# Mutating a minibinder against a Micromonosporaceae scramblase

The target is a scramblase from Micromonosporaceae, possibly a single domain of it.

Target sequence: MVDDGTMHSSTFTGVLLLPSKSVFGTTAEVTLGDGSPVAVIHRKAWSARHKFEIFDAADATLLATGMAAGFWGNRYELLGPLSEPLLNVKFSNWSGPKRATVTLADGRELTTSGNWSARNFTVADSTGGQVAALVTTSSMWSWRPDSLAFEITAPVLTLVQAIGMAQCIRAAVEAANAAAAS

Starting binder sequence: MSEEEKEEIKKKFKKMFKYKAKLLVKAYENGELEEDDVEVLRNILKMSAEYLGKDDPLFIAMNSLLEFVESQ

Folding the sequences together gives this model.
Amino acid sequence: MVDDGTMHSSTFTGVLLLPSKSVFGTTAEVTLGDGSPVAVIHRKAWSARHKFEIFDAADATLLATGMAAGFWGNRYELLGPLSEPLLNVKFSNWSGPKRATVTLADGRELTTSGNWSARNFTVADSTGGQVAALVTTSSMWSWRPDSLAFEITAPVLTLVQAIGMAQCIRAAVEAANAAAAS
Amino acid sequence: MSEEEKEEIKKKFKKMFKYKAKLLVKAYENGELEEDDVEVLRNILKMSAEYLGKDDPLFIAMNSLLEFVESQ
């Protein structure tokens, strides 16, 4: 039994600031709304599975790995540092990255709606209650002008799950945009 | 689902597979091709054979890459 400070059961609410896109690099810093760094995302440059890793910002401990999976490549899996499932995000084969089902490790399902690129994107639980949303960047976040503000409003996800879910969606949108440009 | 919708979906998947094929070639050229990349390569071959035909340039290019990779 490994107990790394009993943080696995803590759910997160608050604002996560992520870069809107990875400009010319493979690395992205994630902060809380107040600017406190929480994670660094490293994207593999040449990966057919669009692989990425999430590291703790303070000590560079691996927190999660994500990648595209499944026969159609329309599902992203997020795994913990021991390869344990944390969640997966399945995008509709027919509607692209606009609609997805998020399945948590415990089997609960969340659904997405809206448009990530247009920043009107939301995540809801099975009752329709809002769990998360992209919010318009405000003057309080003007110090990071190319950031997305992803607000978690229900205590459903751990911090790593929230970061990982956001990155799976961001990676899928980036891959779809890159494929369209080819 | 209408035939127009089916055709649009196939075009969408062909674009994604072409992009993934480009990534596979880049990974190979840079010595970074991993086993789970080869899994994607095999999926592209299966899908292109089934939906595009074995005379499609995507199938031909990816089949050549797979044969080279497996000849080591």

All structures and binding changes described here are computed predictions, not laboratory measurements.

## Trial 1: I9K and F13Y

Mutating the starting binder with I9K and F13Y reduces predicted binding. Both positions lie in helix 1. Position 9 has no stable contact as either isoleucine or lysine, while Y13 rests against target W72 and W94 just as F13 does. The added hydroxyl may suit these tryptophans poorly, but the contacts do not explain the loss. The starting sequence remains the working design.

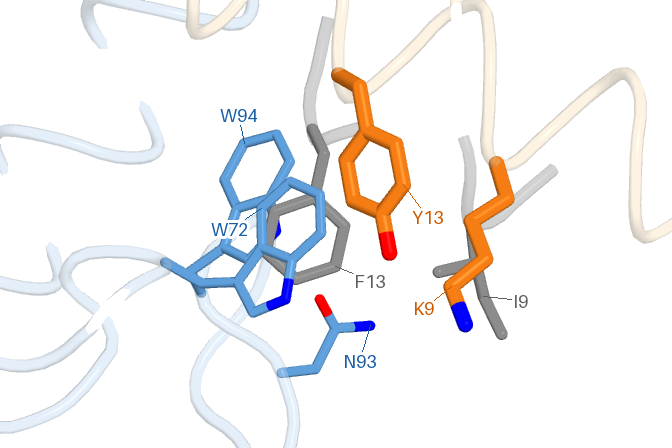
F13Y and I9K with target W72, N93 and W94, showing old side chains in gray, new ones in orange and target residues in blue. Dashes in these pictures mark polar contacts in a single prediction; the text counts only contacts that most of the models share.

## Trial 2: K15G and E34R

With K15G and E34R, predicted binding is reduced. In the binder's loop, E34 forms salt bridges with target K44 and K51. Arginine trades these for a hydrogen bond to the backbone of target A45, and its positive charge is probably unwelcome near the lysines. Position 15 only grazes the target either way, though glycine may loosen helix 1. Neither mutation is kept.

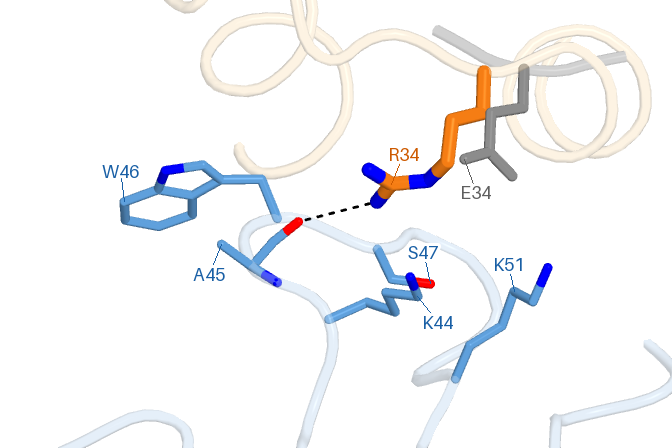
E34R with target K44, A45, W46, S47 and K51.

## Trial 3: F13Y and V40I

Pairing F13Y with V40I reduces predicted binding. In the working design, F13 lies against target W72 and W94, and V40 in helix 2 meets target A48 and R49. The variant cannot be placed reliably, so its contacts are unknown. Tyrosine at 13 is shared with trial 1, which casts suspicion on it without isolating it. The pair is dropped.

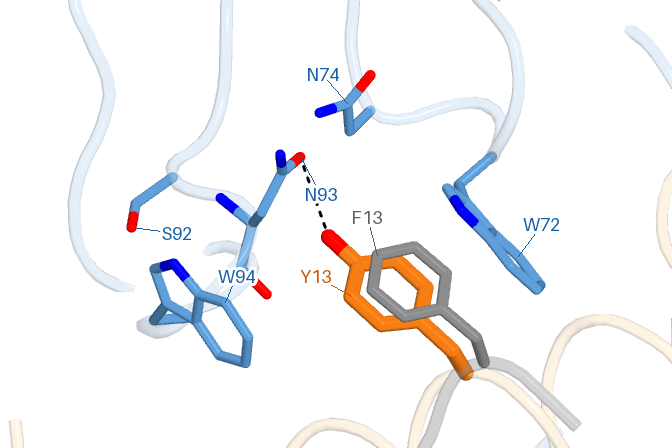
F13Y with target W72, N74, S92, N93 and W94.

## Trial 4: M1P and E34Y

M1P and E34Y together give reduced predicted binding and are set aside. The binder's M1 has no lasting contact with the target, whereas E34 pairs with target K44 and K51. The variant's position is uncertain, but tyrosine cannot form salt bridges, making the lost negative charge the likelier cause.

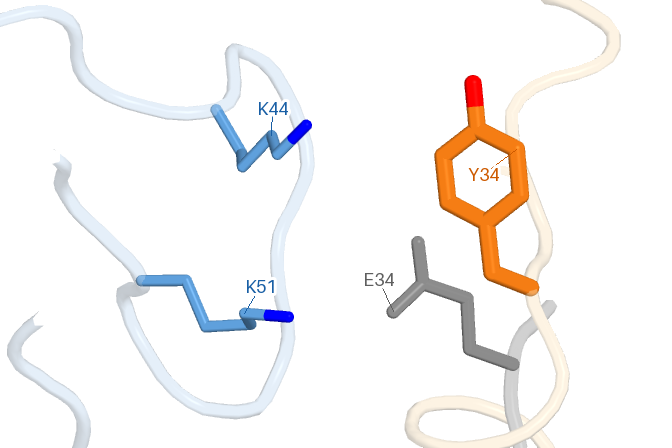
E34Y with target K44 and K51.

## Trial 5: K20N and N43Q

When K20N is combined with N43Q, predicted binding is reduced. K20 reaches from helix 1 to hydrogen bond with target H50 and the backbone of target A48, while N43 in helix 2 only brushes target F71. No dependable complex emerges for the variant. Asparagine may be too short to span the gap that lysine crosses. The working design stays as it is.

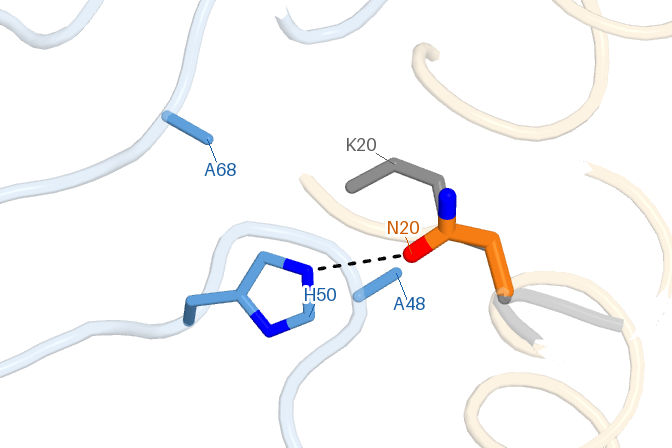
K20N with target A48, H50 and A68.

## Trial 6: E34D and D37M

E34D and D37M sharply reduce predicted binding. The first keeps the charge facing target K44 and K51 but shortens its reach. The second removes the helix 2 carboxylate that hydrogen bonds to the backbone of target A48. Either could disrupt this polar patch, although the variant's placement is too uncertain to show how. Both are discarded.

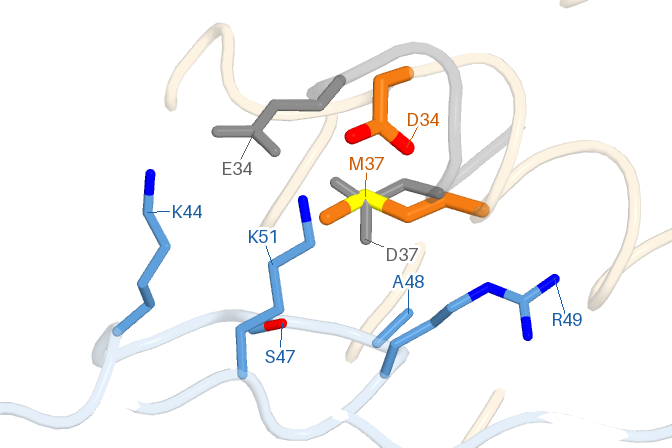
D37M and E34D with target K44, S47, A48, R49 and K51.

## Trial 7: F17G and F59Y

With F17G and F59Y, predicted binding is improved. Neither F17 in helix 1 nor F59 in helix 3 has a stable target contact beforehand. Afterward G17 grazes target F71, and Y59 still makes no lasting contact. Elsewhere on the binder, K12 now lies against target W94 and K20 against target F71.

Removing a bulky ring may let helix 1 settle against these aromatic residues, though the effects of the two mutations cannot be separated. Both enter the working design.

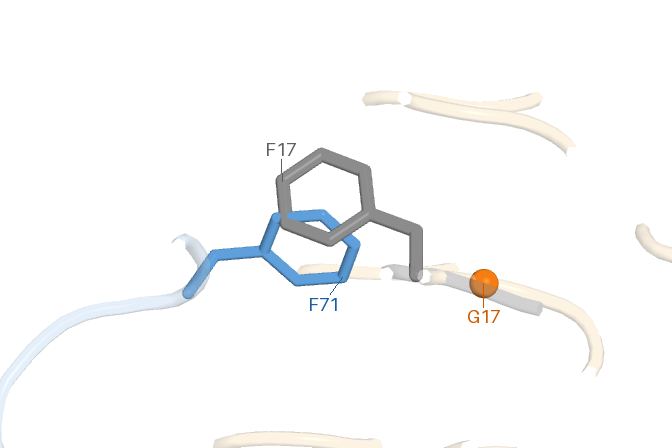
F17G with target F71.

## Trial 8: M16L and E32D

Adding M16L and E32D improves predicted binding. In helix 1, M16 touches target F71 and A179. Leucine keeps F71 and exchanges A179 for target W72 and W94, so its branched, nonpolar side chain may fit the aromatic cluster well. In the loop, binder position 32 keeps its backbone hydrogen bond to target K44. The visible change is at 16, but the gain belongs to the pair, and both are carried forward.

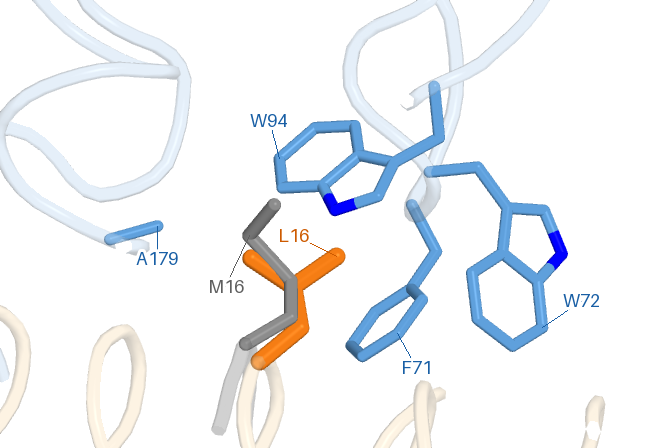
M16L with target F71, W72, W94 and A179.

## Trial 9: Y19F and A27M

Y19F and A27M, both in helix 1, leave predicted binding greatly reduced. In the working design, Y19 sits against target H50, A178 and A179, and A27 against target W46. The variant has no trustworthy placement. The tyrosine hydroxyl may matter, or methionine may be too large for the space beside the tryptophan. Neither mutation is retained.

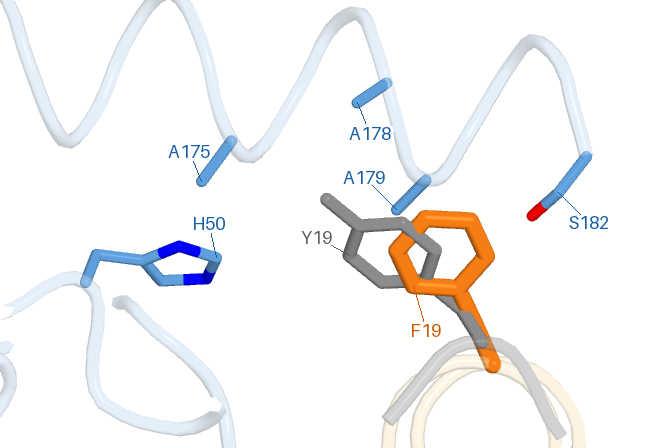
Y19F, overlaid on the working design's pose, with target H50, A175, A178, A179 and S182.

## Trial 10: D32E

The single reversion D32E leaves predicted binding essentially unchanged. Either acid makes the backbone hydrogen bond to target K44, which suggests that side-chain length matters little here. Binder Y19 gains contact with target S182, and binder D36 gains a backbone hydrogen bond to target R49, without evident benefit. This points toward M16L as the main contributor in trial 8. The working design keeps D32.

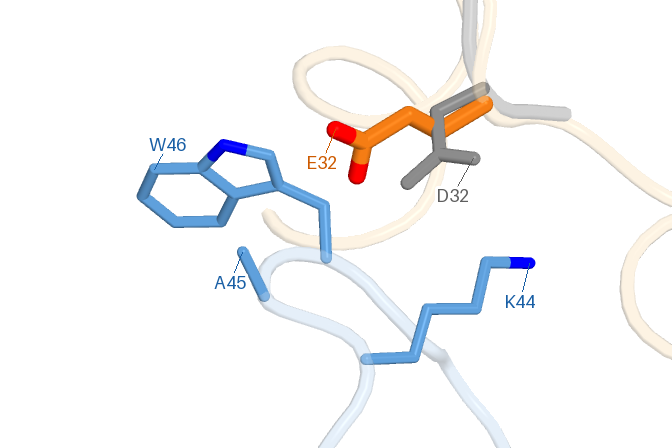
D32E with target K44, A45 and W46.

## Trial 11: L23Q and N30S

After L23Q and N30S, predicted binding is much reduced. In helix 1, L23 covers target W46, S47 and A48. Glutamine still touches W46 and hydrogen bonds to the S47 backbone, but loses A48. Binder N30 also rests on target W46, which the shorter serine hardly reaches. The new hydrogen bond apparently cannot make up for poorer packing along this target loop, and the pair is dropped.

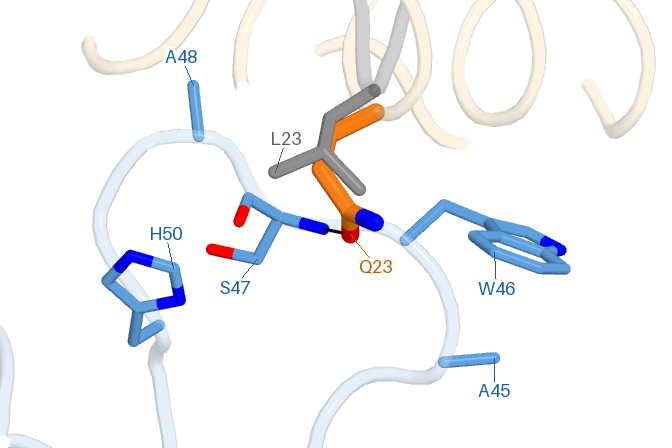
L23Q with target A45, W46, S47, A48 and H50.

## Trial 12: F13Y and M47I

Combining F13Y with M47I strongly reduces predicted binding. Binder F13 now lies against target F71 and W72, and tyrosine preserves those contacts. M47 in helix 2 touches the same rings, but isoleucine reaches only F71. Methionine's length and flexibility may be needed to reach W72. F13Y could also contribute, since it has accompanied a loss with three different partners. Neither is kept.

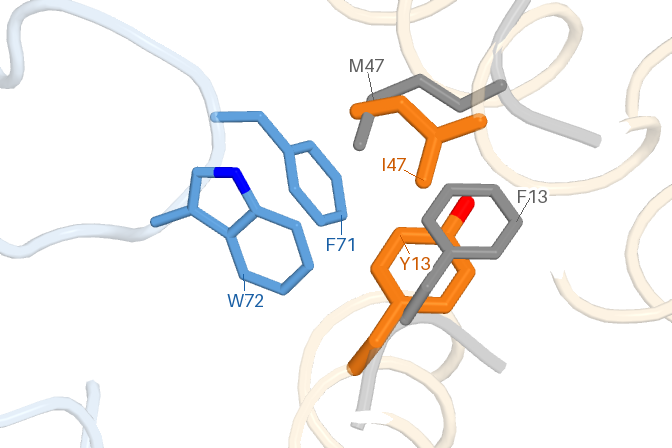
F13Y and M47I with target F71 and W72.

## Trial 13: L16M and L24I

With L16M and L24I, predicted binding is about the same. Methionine at 16 returns to target F71 and A179, giving up the tryptophans, while position 24, also in helix 1, touches target A48 either way. Binder K20 gains a hydrogen bond to the backbone of target F71, and binder E39 loses a salt bridge with target R49.

These changes may offset one another, or leucine's advantage at 16 may be smaller than trials 8 and 10 suggest. The working design retains both leucines.

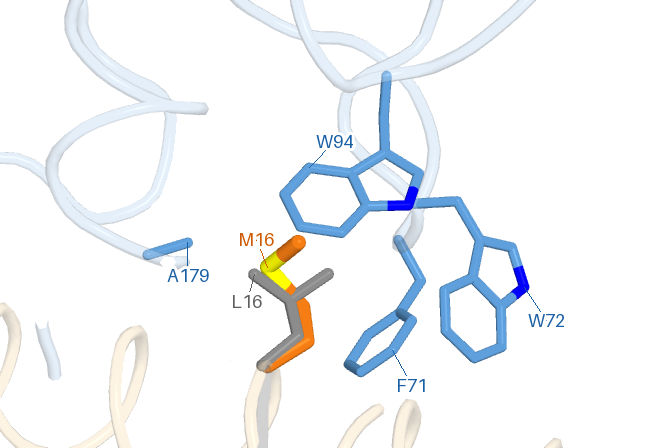
L16M with target F71, W72, W94 and A179.

## Trial 14: L16Q

L16Q alone reduces predicted binding. Glutamine keeps contact with target F71 but loses target W72 and W94. Methionine also loses those rings and is tolerated in trial 13, yet it is nonpolar and picks up target A179. The likely lesson is that this site prefers a hydrophobic side chain, with some freedom of shape. L16 stays.

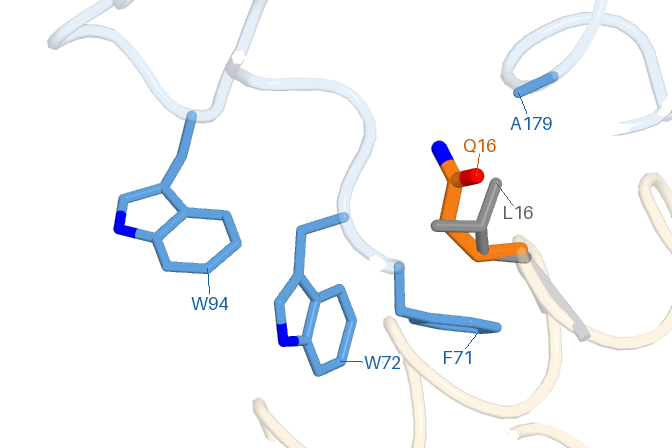
L16Q with target F71, W72, W94 and A179.

## Trial 15: L23M and V40F

L23M with V40F brings a large reduction in predicted binding. M23 still meets target W46, S47 and A48, and F40 adds target F71 to valine's contacts with target A48 and R49. Nearby, however, binder E34 no longer rests against target K44, binder D37 loses its hydrogen bond to the target A48 backbone, and binder E39 loses its salt bridge with target R49. The larger ring may wedge the surfaces apart at the expense of the polar patch. The pair is discarded.

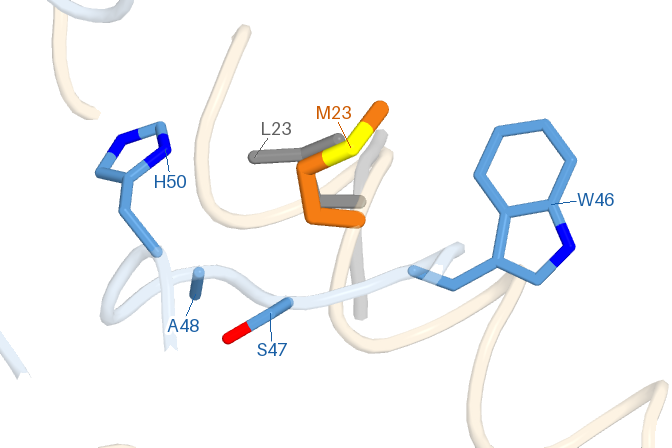
L23M with target W46, S47, A48 and H50.

## Trial 16: L23N and A27D

Introducing L23N and A27D greatly reduces predicted binding. In the working design, both positions present nonpolar side chains to target W46, and L23 also meets target S47 and A48. The variant cannot be positioned with confidence. Burying an amide and a charge against tryptophan would probably cost their interactions with water for little return. Neither mutation goes forward.

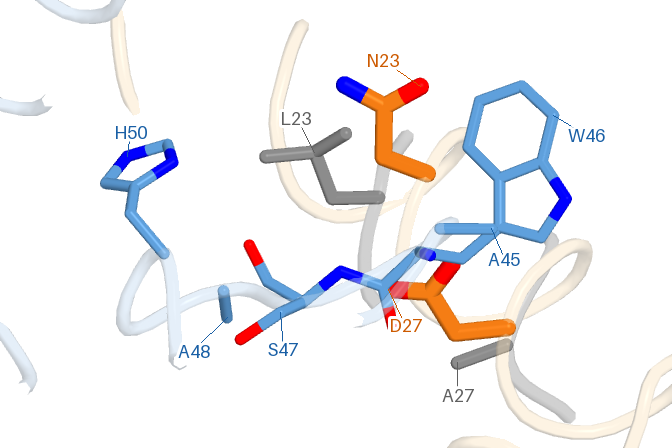
L23N and A27D, overlaid on the working design's pose, with target A45, W46, S47, A48 and H50.

## Trial 17: K12I and Y19K

For K12I with Y19K, predicted binding is sharply reduced. Beforehand, K12 in helix 1 lies along target W94, and Y19 meets target H50, A178 and A179. The new contacts cannot be read reliably, but lysine seems a poor substitute for tyrosine's broad ring. As in trial 9, a second mutation prevents assigning the loss to position 19 alone. The working design is left as it is.

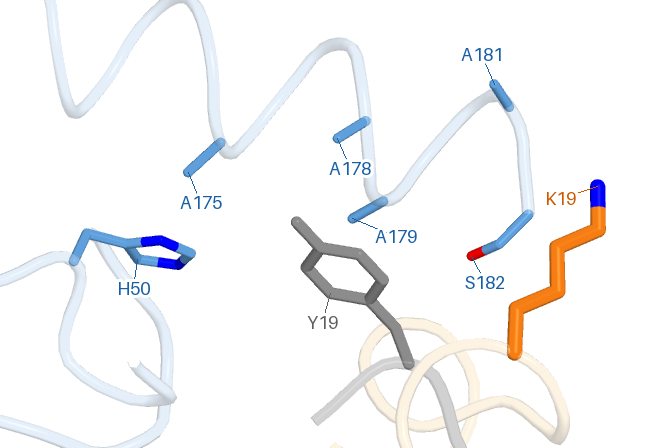
Y19K, overlaid on the working design's pose, with target H50, A175, A178, A179, A181 and S182.

## Trial 18: N43E

N43E alone improves predicted binding. In the working design, N43 in helix 2 has no stable target contact. Glutamate lies against target F71 and hydrogen bonds to its backbone, probably because the longer side chain brings an acceptor within reach. Binder K20 also gains contact with target A48 and a hydrogen bond to target H50, and binder D36 now touches target M67. The mutation is kept.

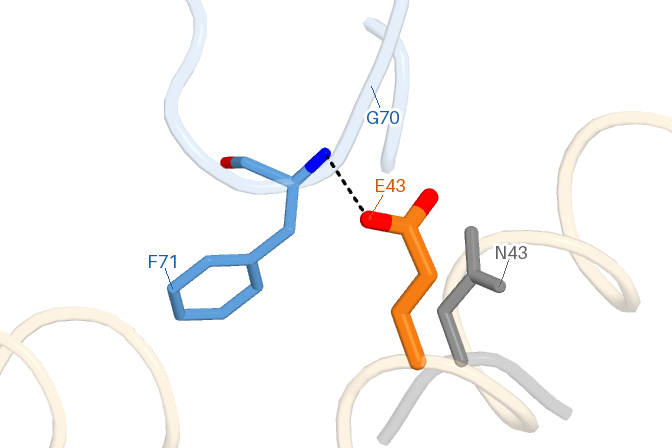
N43E with target G70 and F71.

## The resulting design

The best design in the series carries M16L, F17G, E32D, N43E and F59Y. Its predicted binding is greatly improved over the start, and its interface is modelled with confidence.

Final binder sequence: MSEEEKEEIKKKFKKLGKYKAKLLVKAYENGDLEEDDVEVLREILKMSAEYLGKDDPLYIAMNSLLEFVESQ

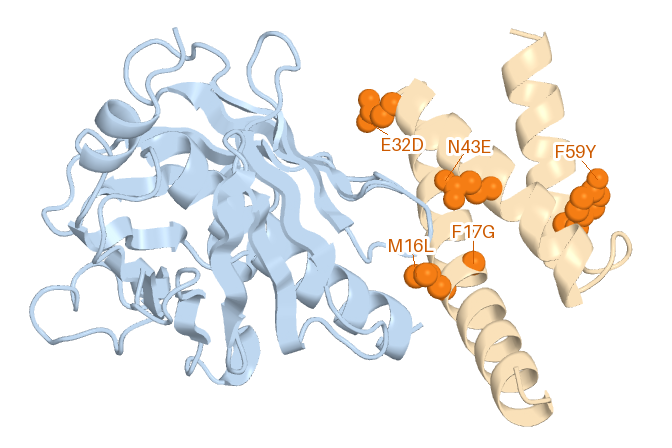
The whole final complex, with the target in pale blue, the binder in pale orange and side chains that differ from the start as orange spheres.

## What this target wants from a binder

Against target F71, W72 and W94, the predictions favor a hydrophobic binder surface: phenylalanine at 13, leucine or perhaps methionine at 16, and methionine at 47. Glutamate at 43 adds a hydrogen bond to the target backbone at the edge of this cluster. Glycine at 17 is favored in combination with tyrosine at 59.

Along target W46 to H50, they favor leucine at binder position 23, a small alanine at 27 and asparagine at 30. Binder K20 supplies long-reaching hydrogen bonds, and binder Y19 spans target H50, A178 and A179.

Opposite target K44, R49 and K51, they favor the binder's acidic E34, D36, D37 and E39, with a compact valine at 40. Position 32 accepts either acid.

Most of these preferences are inferred from paired mutations and are tentative for any single position. Taken together, the predictions argue against polar replacements at 13, 16, 23 and 27, extra bulk at 27 or 40, substitutions for Y19 or K20, and removal of the negative charges at 34 and 37.